Q: The target is a DUF5615 domain-containing protein from the Terrabacteria group: MKLLLDEMWPPDIAVQLRRHGHDVDAVAARADFRTQPDPVVWAVAQHEARVIVTENVPDFRQMALEYQSQGRVHAGLIFTNNRRHPRHDRRTAGRLVTALLALLASTAVMTGREHWLD

The starting nanobody, numbered sequentially along its chain, is: QVQLQESGGGLVQPGGSLTLSCAASGYTSSILQVGWFRQAPGKENEGVAAIILDVGYTTYADSVKGRFTISRDNAKDTVYLRMNSLKPEDTAIYYCASALRLTTRIEGYDYWGQGTQVTVSS

This is the structural model for those sequences.
Amino acid sequence: MKLLLDEMWPPDIAVQLRRHGHDVDAVAARADFRTQPDPVVWAVAQHEARVIVTENVPDFRQMALEYQSQGRVHAGLIFTNNRRHPRHDRRTAGRLVTALLALLASTAVMTGREHWLD
Amino acid sequence: QVQLQESGGGLVQPGGSLTLSCAASGYTSSILQVGWFRQAPGKENEGVAAIILDVGYTTYADSVKGRFTISRDNAKDTVYLRMNSLKPEDTAIYYCASALRLTTRIEGYDYWGQGTQVTVSS
């Protein structure tokens, strides 16, 4: 499972996950596509077979539904919730790393699916 | 392992229209985006328009906004540049290029066509 963290997450989360041997990239760490609109992030994620990690449920769910209406299978979505993973809390990065490591160590299949990160 | 072939260039009067085509072959499923570039005599190569093939997201140089339209037909592996309201300063060799990764820079384009001449003169 390969991940792509959307731009709202600090790139250190991707660094920590890579230190544990996982293939994780971050929009915020790629100068060529920082501040790109969600359709561009979506297209890149599908092209690279990366599961998107994002708080932006409406926009990404809509793009996944459009894929499905075309008979296409997307790489997967991991949704986070600001109540559970508040971005203003300095402990959130560590909790997100822990939760993503648990998911990455599991046998979960994300292809064509949504998963809510606890 | 991607090949690109431009077509549709030629001579046109100021205010005229022209449509360029860029046909891709080879590992076309590997292409994320296509761009059109141009080089006028004595000038550096400049970006004109780009498109993200999967989602149809487009960008344009300020000098061509409202006059040029980039589009794609993914079933035919072809990208188009429709050029309206042509001006003498649009005279250039036009190139299509493909990138396997997202880029906003000319150096990020991996495969290039041979170019097609567009000449705008009275």

A: All structures and binding effects here are model predictions, and experiments might show something different.

Q: The binder's Y57, in CDR2, packs against the target's P37 and V40. What does Y57F do?

A: The mutant ranks far worse than the starting design and has no reliable pose. Phenylalanine keeps the ring and lacks only the hydroxyl, so that group may matter, although tyrosine's contacts do not show why.

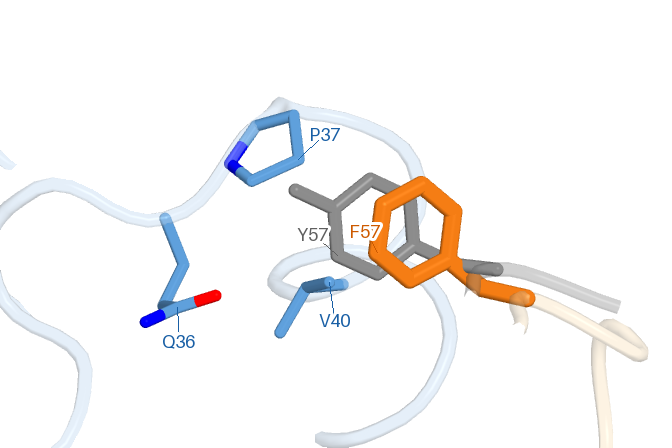
Y57F near target Q36, P37 and V40, with the old side chain gray, the new one orange and target residues blue. The close-ups each come from a single predicted structure, whose polar contacts are dashed; a bond that most other predictions lack is treated as absent in the text.

Q: What about Y57T with L100W? The binder's L100, in CDR3, hydrogen-bonds through its backbone to the target's H47.

A: This is a far poorer predicted binder, with no dependable placement. Threonine may be too short to cover the target's P37 and V40, and tryptophan may crowd the backbone bond, but their effects cannot be separated.

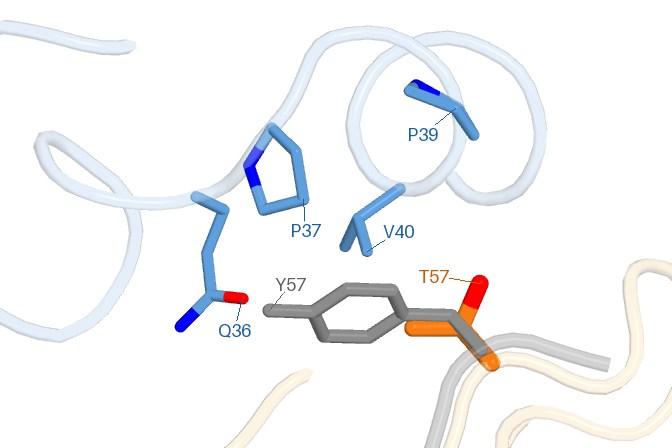
Y57T beside target Q36, P37, P39 and V40.

Q: In CDR1, the binder's L32 rests on the target's H47. How does L32N fare?

A: It ranks far worse, and its position on the target is uncertain. Asparagine is close to leucine in size but polar, which suggests that this spot needs a nonpolar surface.

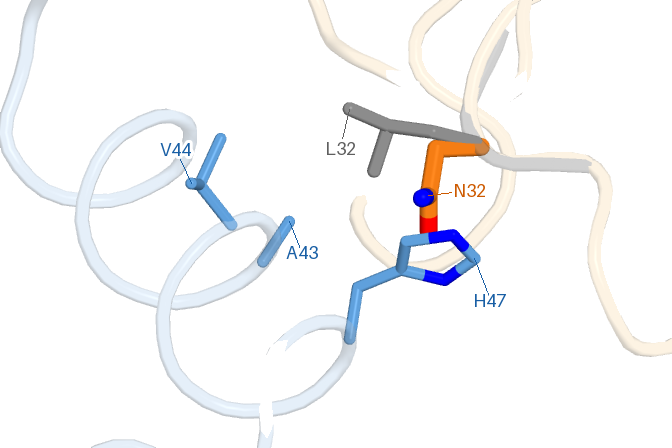
L32N laid onto the earlier design's pose, with target A43, V44 and H47.

Q: The binder's L102, in CDR3, packs against the target's D32, F33, V40 and V44. What happens with L102V?

A: Predicted binding is much poorer, and no convincing pose emerges. Valine is still hydrophobic, but it is shorter and branches next to the backbone, so it probably cannot fill this largely nonpolar patch between the target's helices.

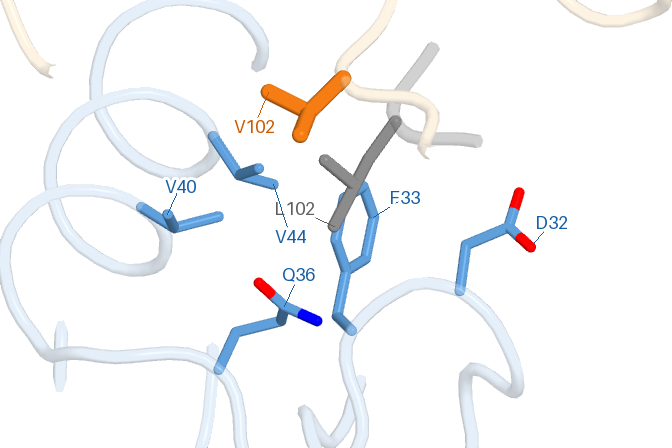
L102V among target D32, F33, Q36, V40 and V44.

Q: And L102I at that position, together with S30R? The binder's S30, in CDR1, makes a backbone hydrogen bond to the target's H47.

A: The pair ranks far worse, without a trustworthy pose. Isoleucine shares valine's early branching and may fit the patch badly, while arginine brings bulk and charge next to a hydrogen bond. Either could be responsible.

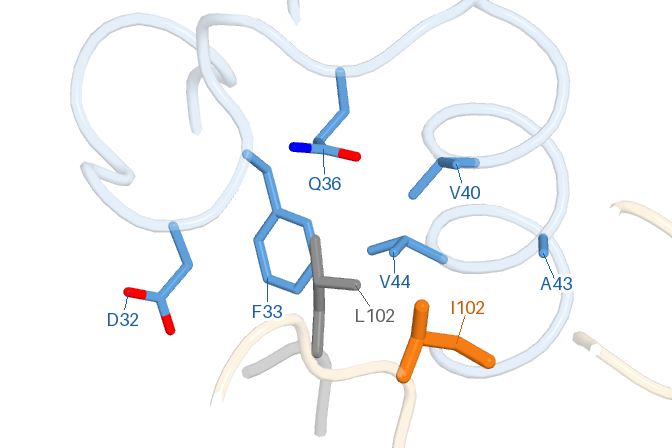
L102I with target D32, F33, Q36, V40, A43 and V44.

Q: Suppose L102I comes with L32F, replacing the leucine that lies against the target's H47?

A: This mutant ranks about level with the starting design, which remains the running best. The binder's F32 spreads over the target's A43, V44 and H47, while I102 keeps only V44. The binder's I52 gains packing on target V40, and its V55 loses target P39. Broader coverage by the ring plausibly offsets the isoleucine's narrower contact.

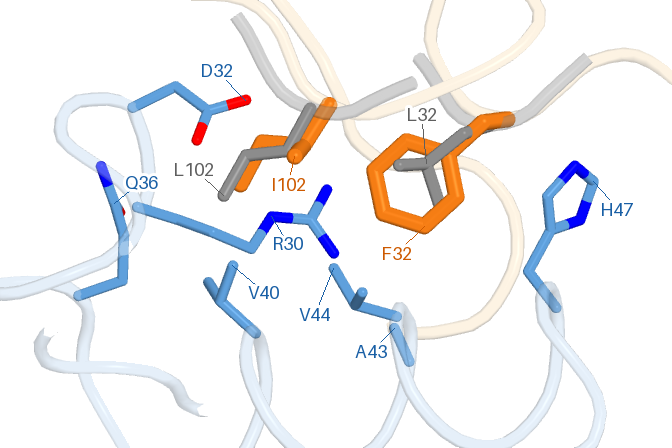
L102I and L32F with target R30, D32, Q36, V40, A43, V44 and H47.

Q: The binder's I31, in CDR1, only grazes the target's H47, and its R101, in CDR3, has no consistent contact. What do I31S and R101G do together?

A: They give a far poorer predicted binder that cannot be placed reliably. The old contacts do not explain this. Isoleucine may support its loop, or glycine may make CDR3 too flexible.

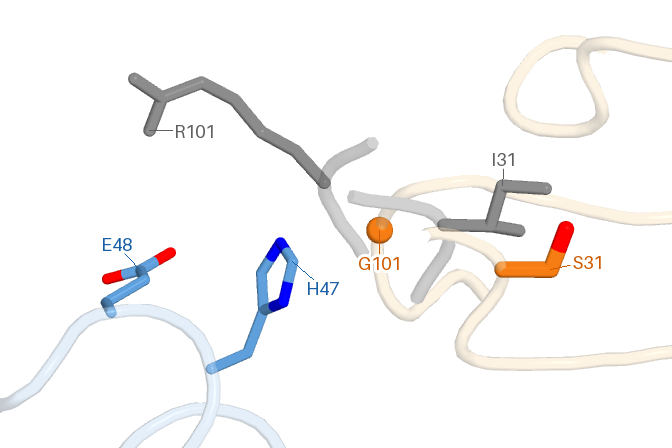
I31S and R101G with target H47 and E48.

Q: The binder's D54, in CDR2, packs against and hydrogen-bonds to the target's Y67, and forms a salt bridge with its R72. How does D54Y compare?

A: It ranks far below the running best, with no credible pose. Tyrosine removes the charge, and its rigid ring may be too bulky to find other contacts in exchange.

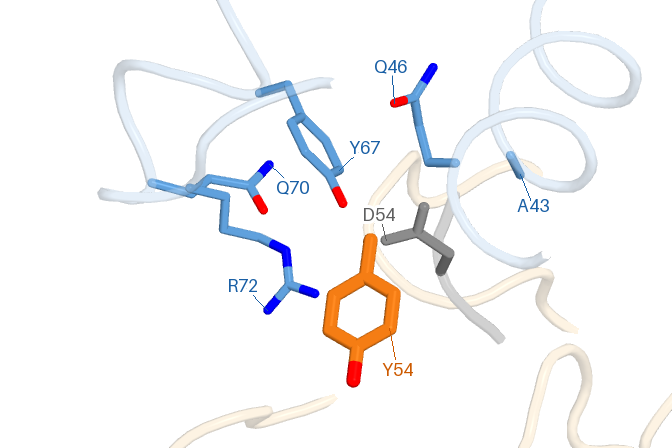
D54Y near target A43, Q46, Y67, Q70 and R72.

Q: What if that aspartate changes through D54T, and L100V replaces the leucine whose backbone binds the target's H47?

A: The result ranks far worse, and the pose is unresolved. Threonine cannot form the salt bridge and may be too short to compensate, though the valine could also contribute.

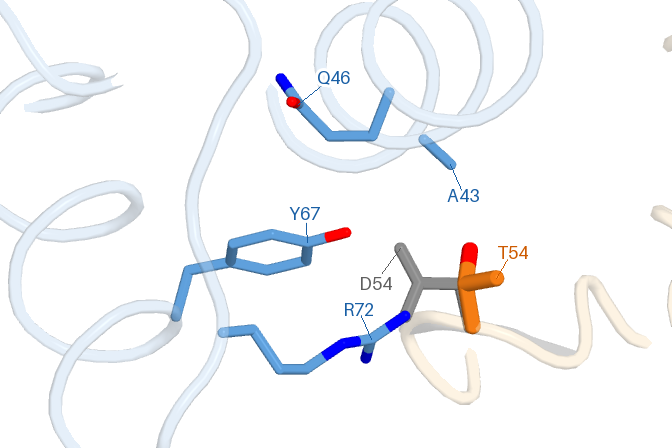
D54T near target A43, Q46, Y67 and R72.

Q: What about D54G, which removes the side chain that engages the target's Y67 and R72?

A: This is a poorer predicted binder, by a smaller margin than D54Y, and it also lacks a dependable pose. Glycine presumably gives up the aspartate's interactions without adding anything that could crowd the site.

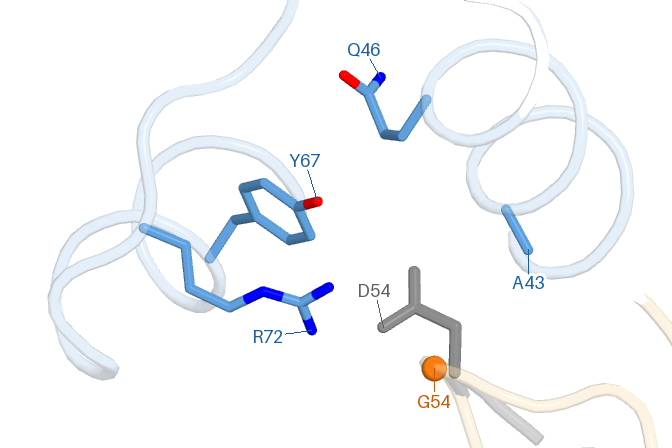
D54G with target A43, Q46, Y67 and R72.

Q: The binder's L100 holds the target's H47 through its backbone. What does L100T do alone?

A: The ranking is essentially unchanged, and the running best stays. The binder's T100 makes the same hydrogen bond, so the main chain seems to matter more here than leucine's side chain.

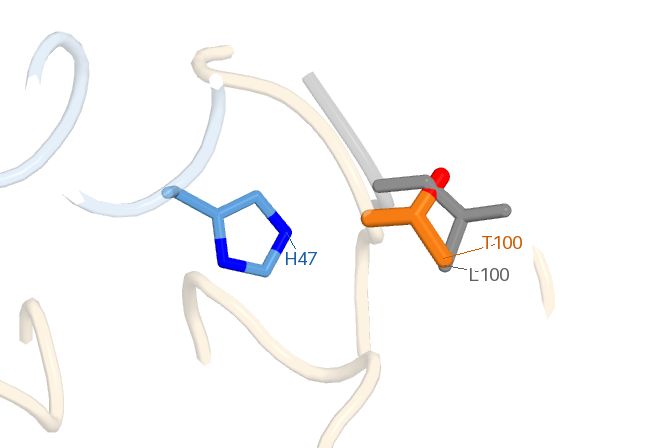
L100T beside target H47.

Q: The binder's I52, in CDR2, just brushes the target's V40 and A43. How does I52Y turn out?

A: It ranks much worse, with no settled pose. Light contact need not mean spare room, and a tyrosine ring may push the binder off the target's helix.

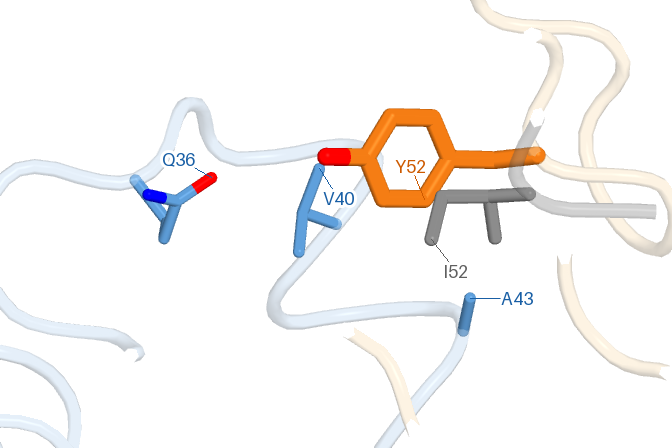
I52Y near target Q36, V40 and A43.

Q: And D54V, putting a hydrophobic residue where aspartate meets the target's Y67 and R72?

A: The mutant is a far poorer predicted binder, and its placement is unreliable. Valine loses the polar interactions, and its short, branched side chain probably reaches nothing that would replace them.

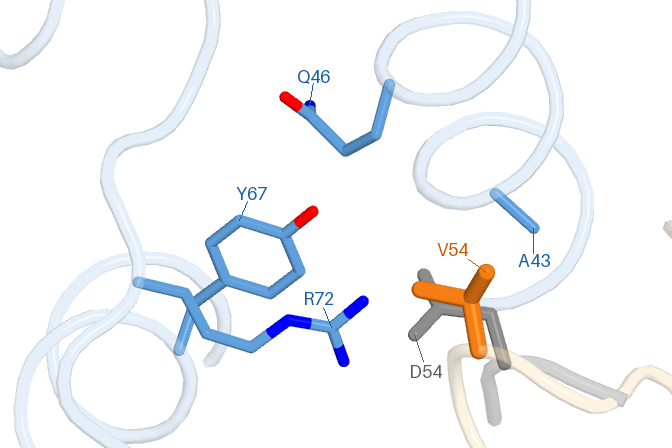
D54V with target A43, Q46, Y67 and R72.

Q: The binder's S30 and L32 both meet the target's H47, by a backbone bond and by packing. What comes of S30G with L32P?

A: Together they rank far worse and yield no reliable pose. Glycine loosens a backbone, while proline restricts it and removes an amide hydrogen, so either could distort CDR1.

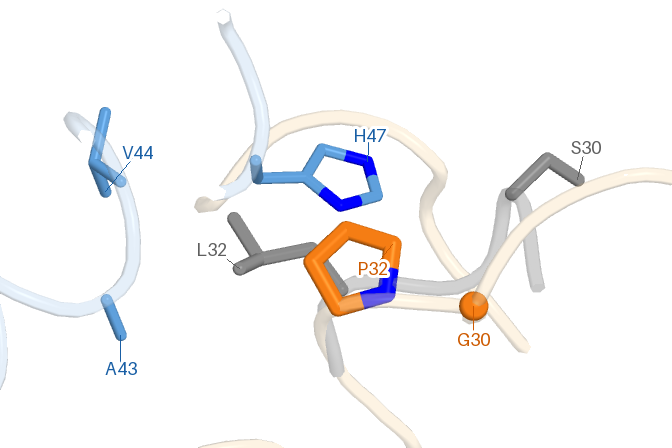
L32P and S30G laid onto the earlier design's pose, with target A43, V44 and H47.

Q: The binder's S29, also in CDR1, makes only glancing contact with the target's H47. What does S29H do?

A: It ranks better and becomes the running best. The histidine touches the target's H47 just as lightly, so the contacts do not account for the gain. An effect on loop shape is possible.

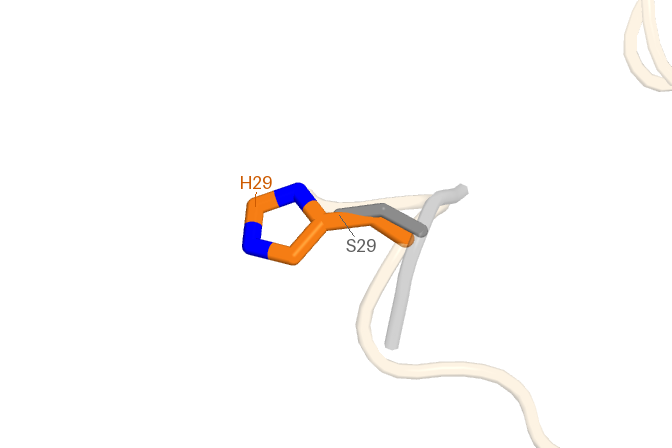
S29H, with no target residue close enough to be drawn.

Q: With S29H in place, the binder's L32 packs against the target's V44 and H47. How does L32F fare here?

A: It is a better predicted binder and is carried forward. The binder's F32 covers the target's A43 as well as V44 and H47, and its I52 now packs on target V40. The broad ring likely suits this helix face, where alanine's small side chain leaves room. This also suggests that L102I cancels the benefit in the earlier pair, although that mutant lacks S29H.

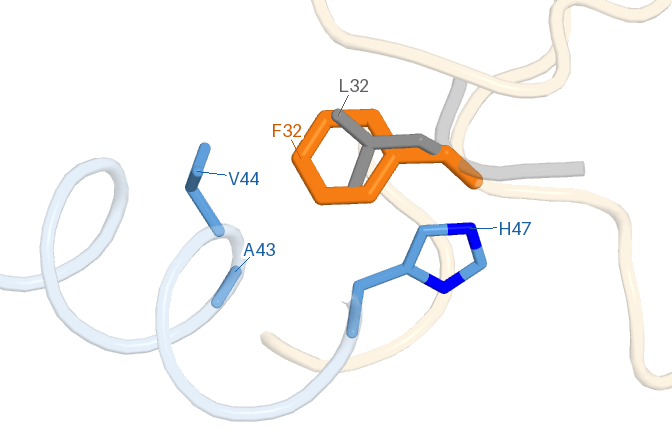
L32F against target A43, V44 and H47.

Q: The binder's I52 now lies on the target's V40, and its D54 still engages Y67 and R72. What happens with I52V and D54M?

A: The mutant ranks better, and both substitutions join the running best. The binder's V52 only skims the target's V40 and A43, while M54 gives up Y67 and R72 to pack on A43 and Q46. In CDR3, L102 gains packing on target Q36, and T104 gains backbone and side-chain hydrogen bonds to target D32.

Long, flexible methionine may reach a surface that the other replacements cannot, and the smaller valine may let the binder settle differently. Neither can be credited alone, but the salt bridge is evidently dispensable in this setting.

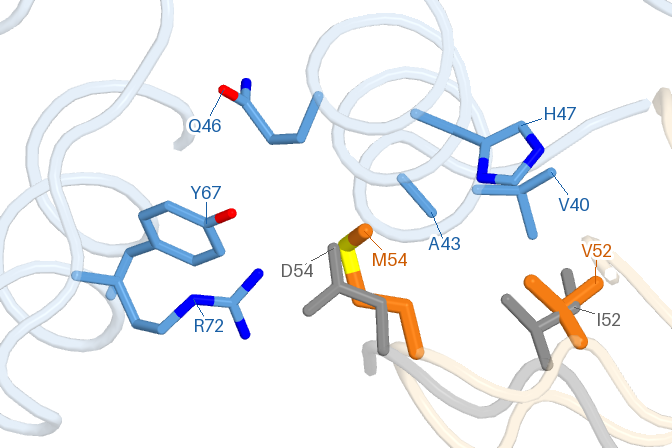
D54M and I52V with target V40, A43, Q46, H47, Y67 and R72.

Q: In this running best, the binder's R101 forms a salt bridge with the target's E48, but also sits near its positively charged R30. What does R101L do?

A: It ranks worse, so arginine stays. Leucine makes only faint contact with the target's E48. The salt bridge appears to be worth more than relief from the nearby like charge.

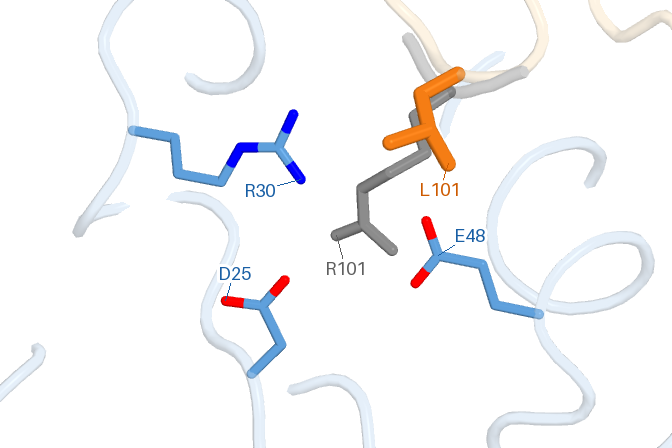
R101L near target D25, R30 and E48.

Q: The binder's F32 lies across the target's A43, V44 and H47. What about the reversal, F32L?

A: That makes a poorer predicted binder, and phenylalanine is kept. Leucine packs only on the target's H47, supporting the idea that the ring's wider coverage still helps after the CDR2 substitutions.

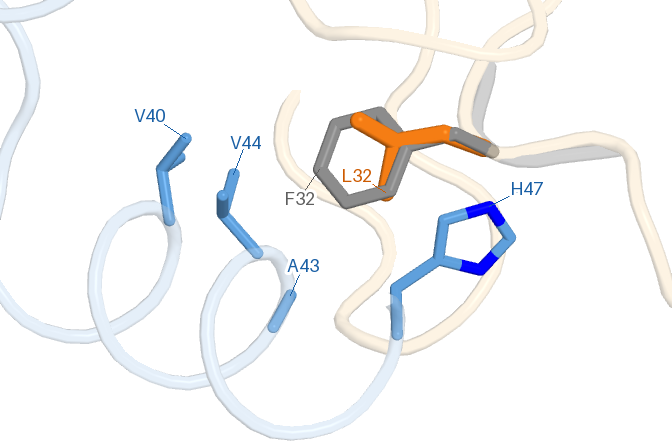
F32L with target V40, A43, V44 and H47.

Q: Which design is best overall?

A: The one carrying S29H, L32F, I52V and D54M. It ranks far better than the starting design, and its interface is predicted with confidence. Its sequence is: QVQLQESGGGLVQPGGSLTLSCAASGYTHSIFQVGWFRQAPGKENEGVAAIVLMVGYTTYADSVKGRFTISRDNAKDTVYLRMNSLKPEDTAIYYCASALRLTTRIEGYDYWGQGTQVTVSS

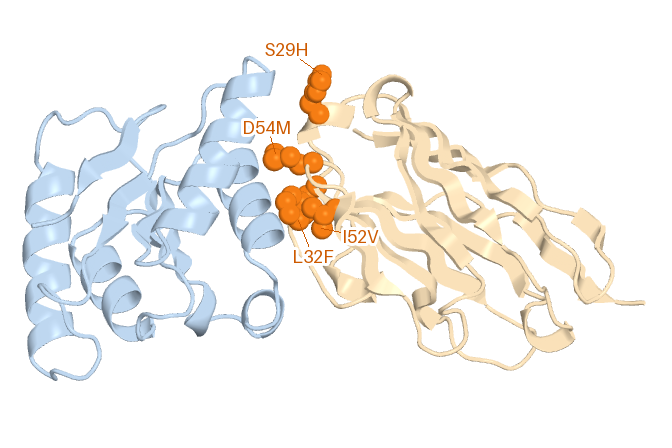
The final complex, with the target pale blue, the binder pale orange and side chains that differ from the start as orange spheres.

Q: What does this target want from a binder?

A: The predictions favor well-fitted nonpolar coverage of the target's helix from P39 to H47. On the binder, that means phenylalanine at 32 over target A43, V44 and H47, and leucine at 102 against target F33, Q36, V40 and V44. Tyrosine at 57 covers target P37 and V40, with valine at 55 on P39 and A43. Methionine at 54, on target A43 and Q46, is favored together with valine at 52.

Polar contacts surround this core. The binder's backbone at 30 and 100 bonds to target H47, with leucine or threonine serving at 100. Its R101 pairs with target E48, and its T104 bonds to target D32. Histidine at binder position 29 is favored for reasons the contacts leave open.

On the binder, the predictions argue against asparagine at 32, tyrosine at 52, branching next to the backbone at 102 and loss of the arginine at 101. They also disfavor glycine, valine or tyrosine at 54, and even the seemingly mild change from tyrosine to phenylalanine at 57.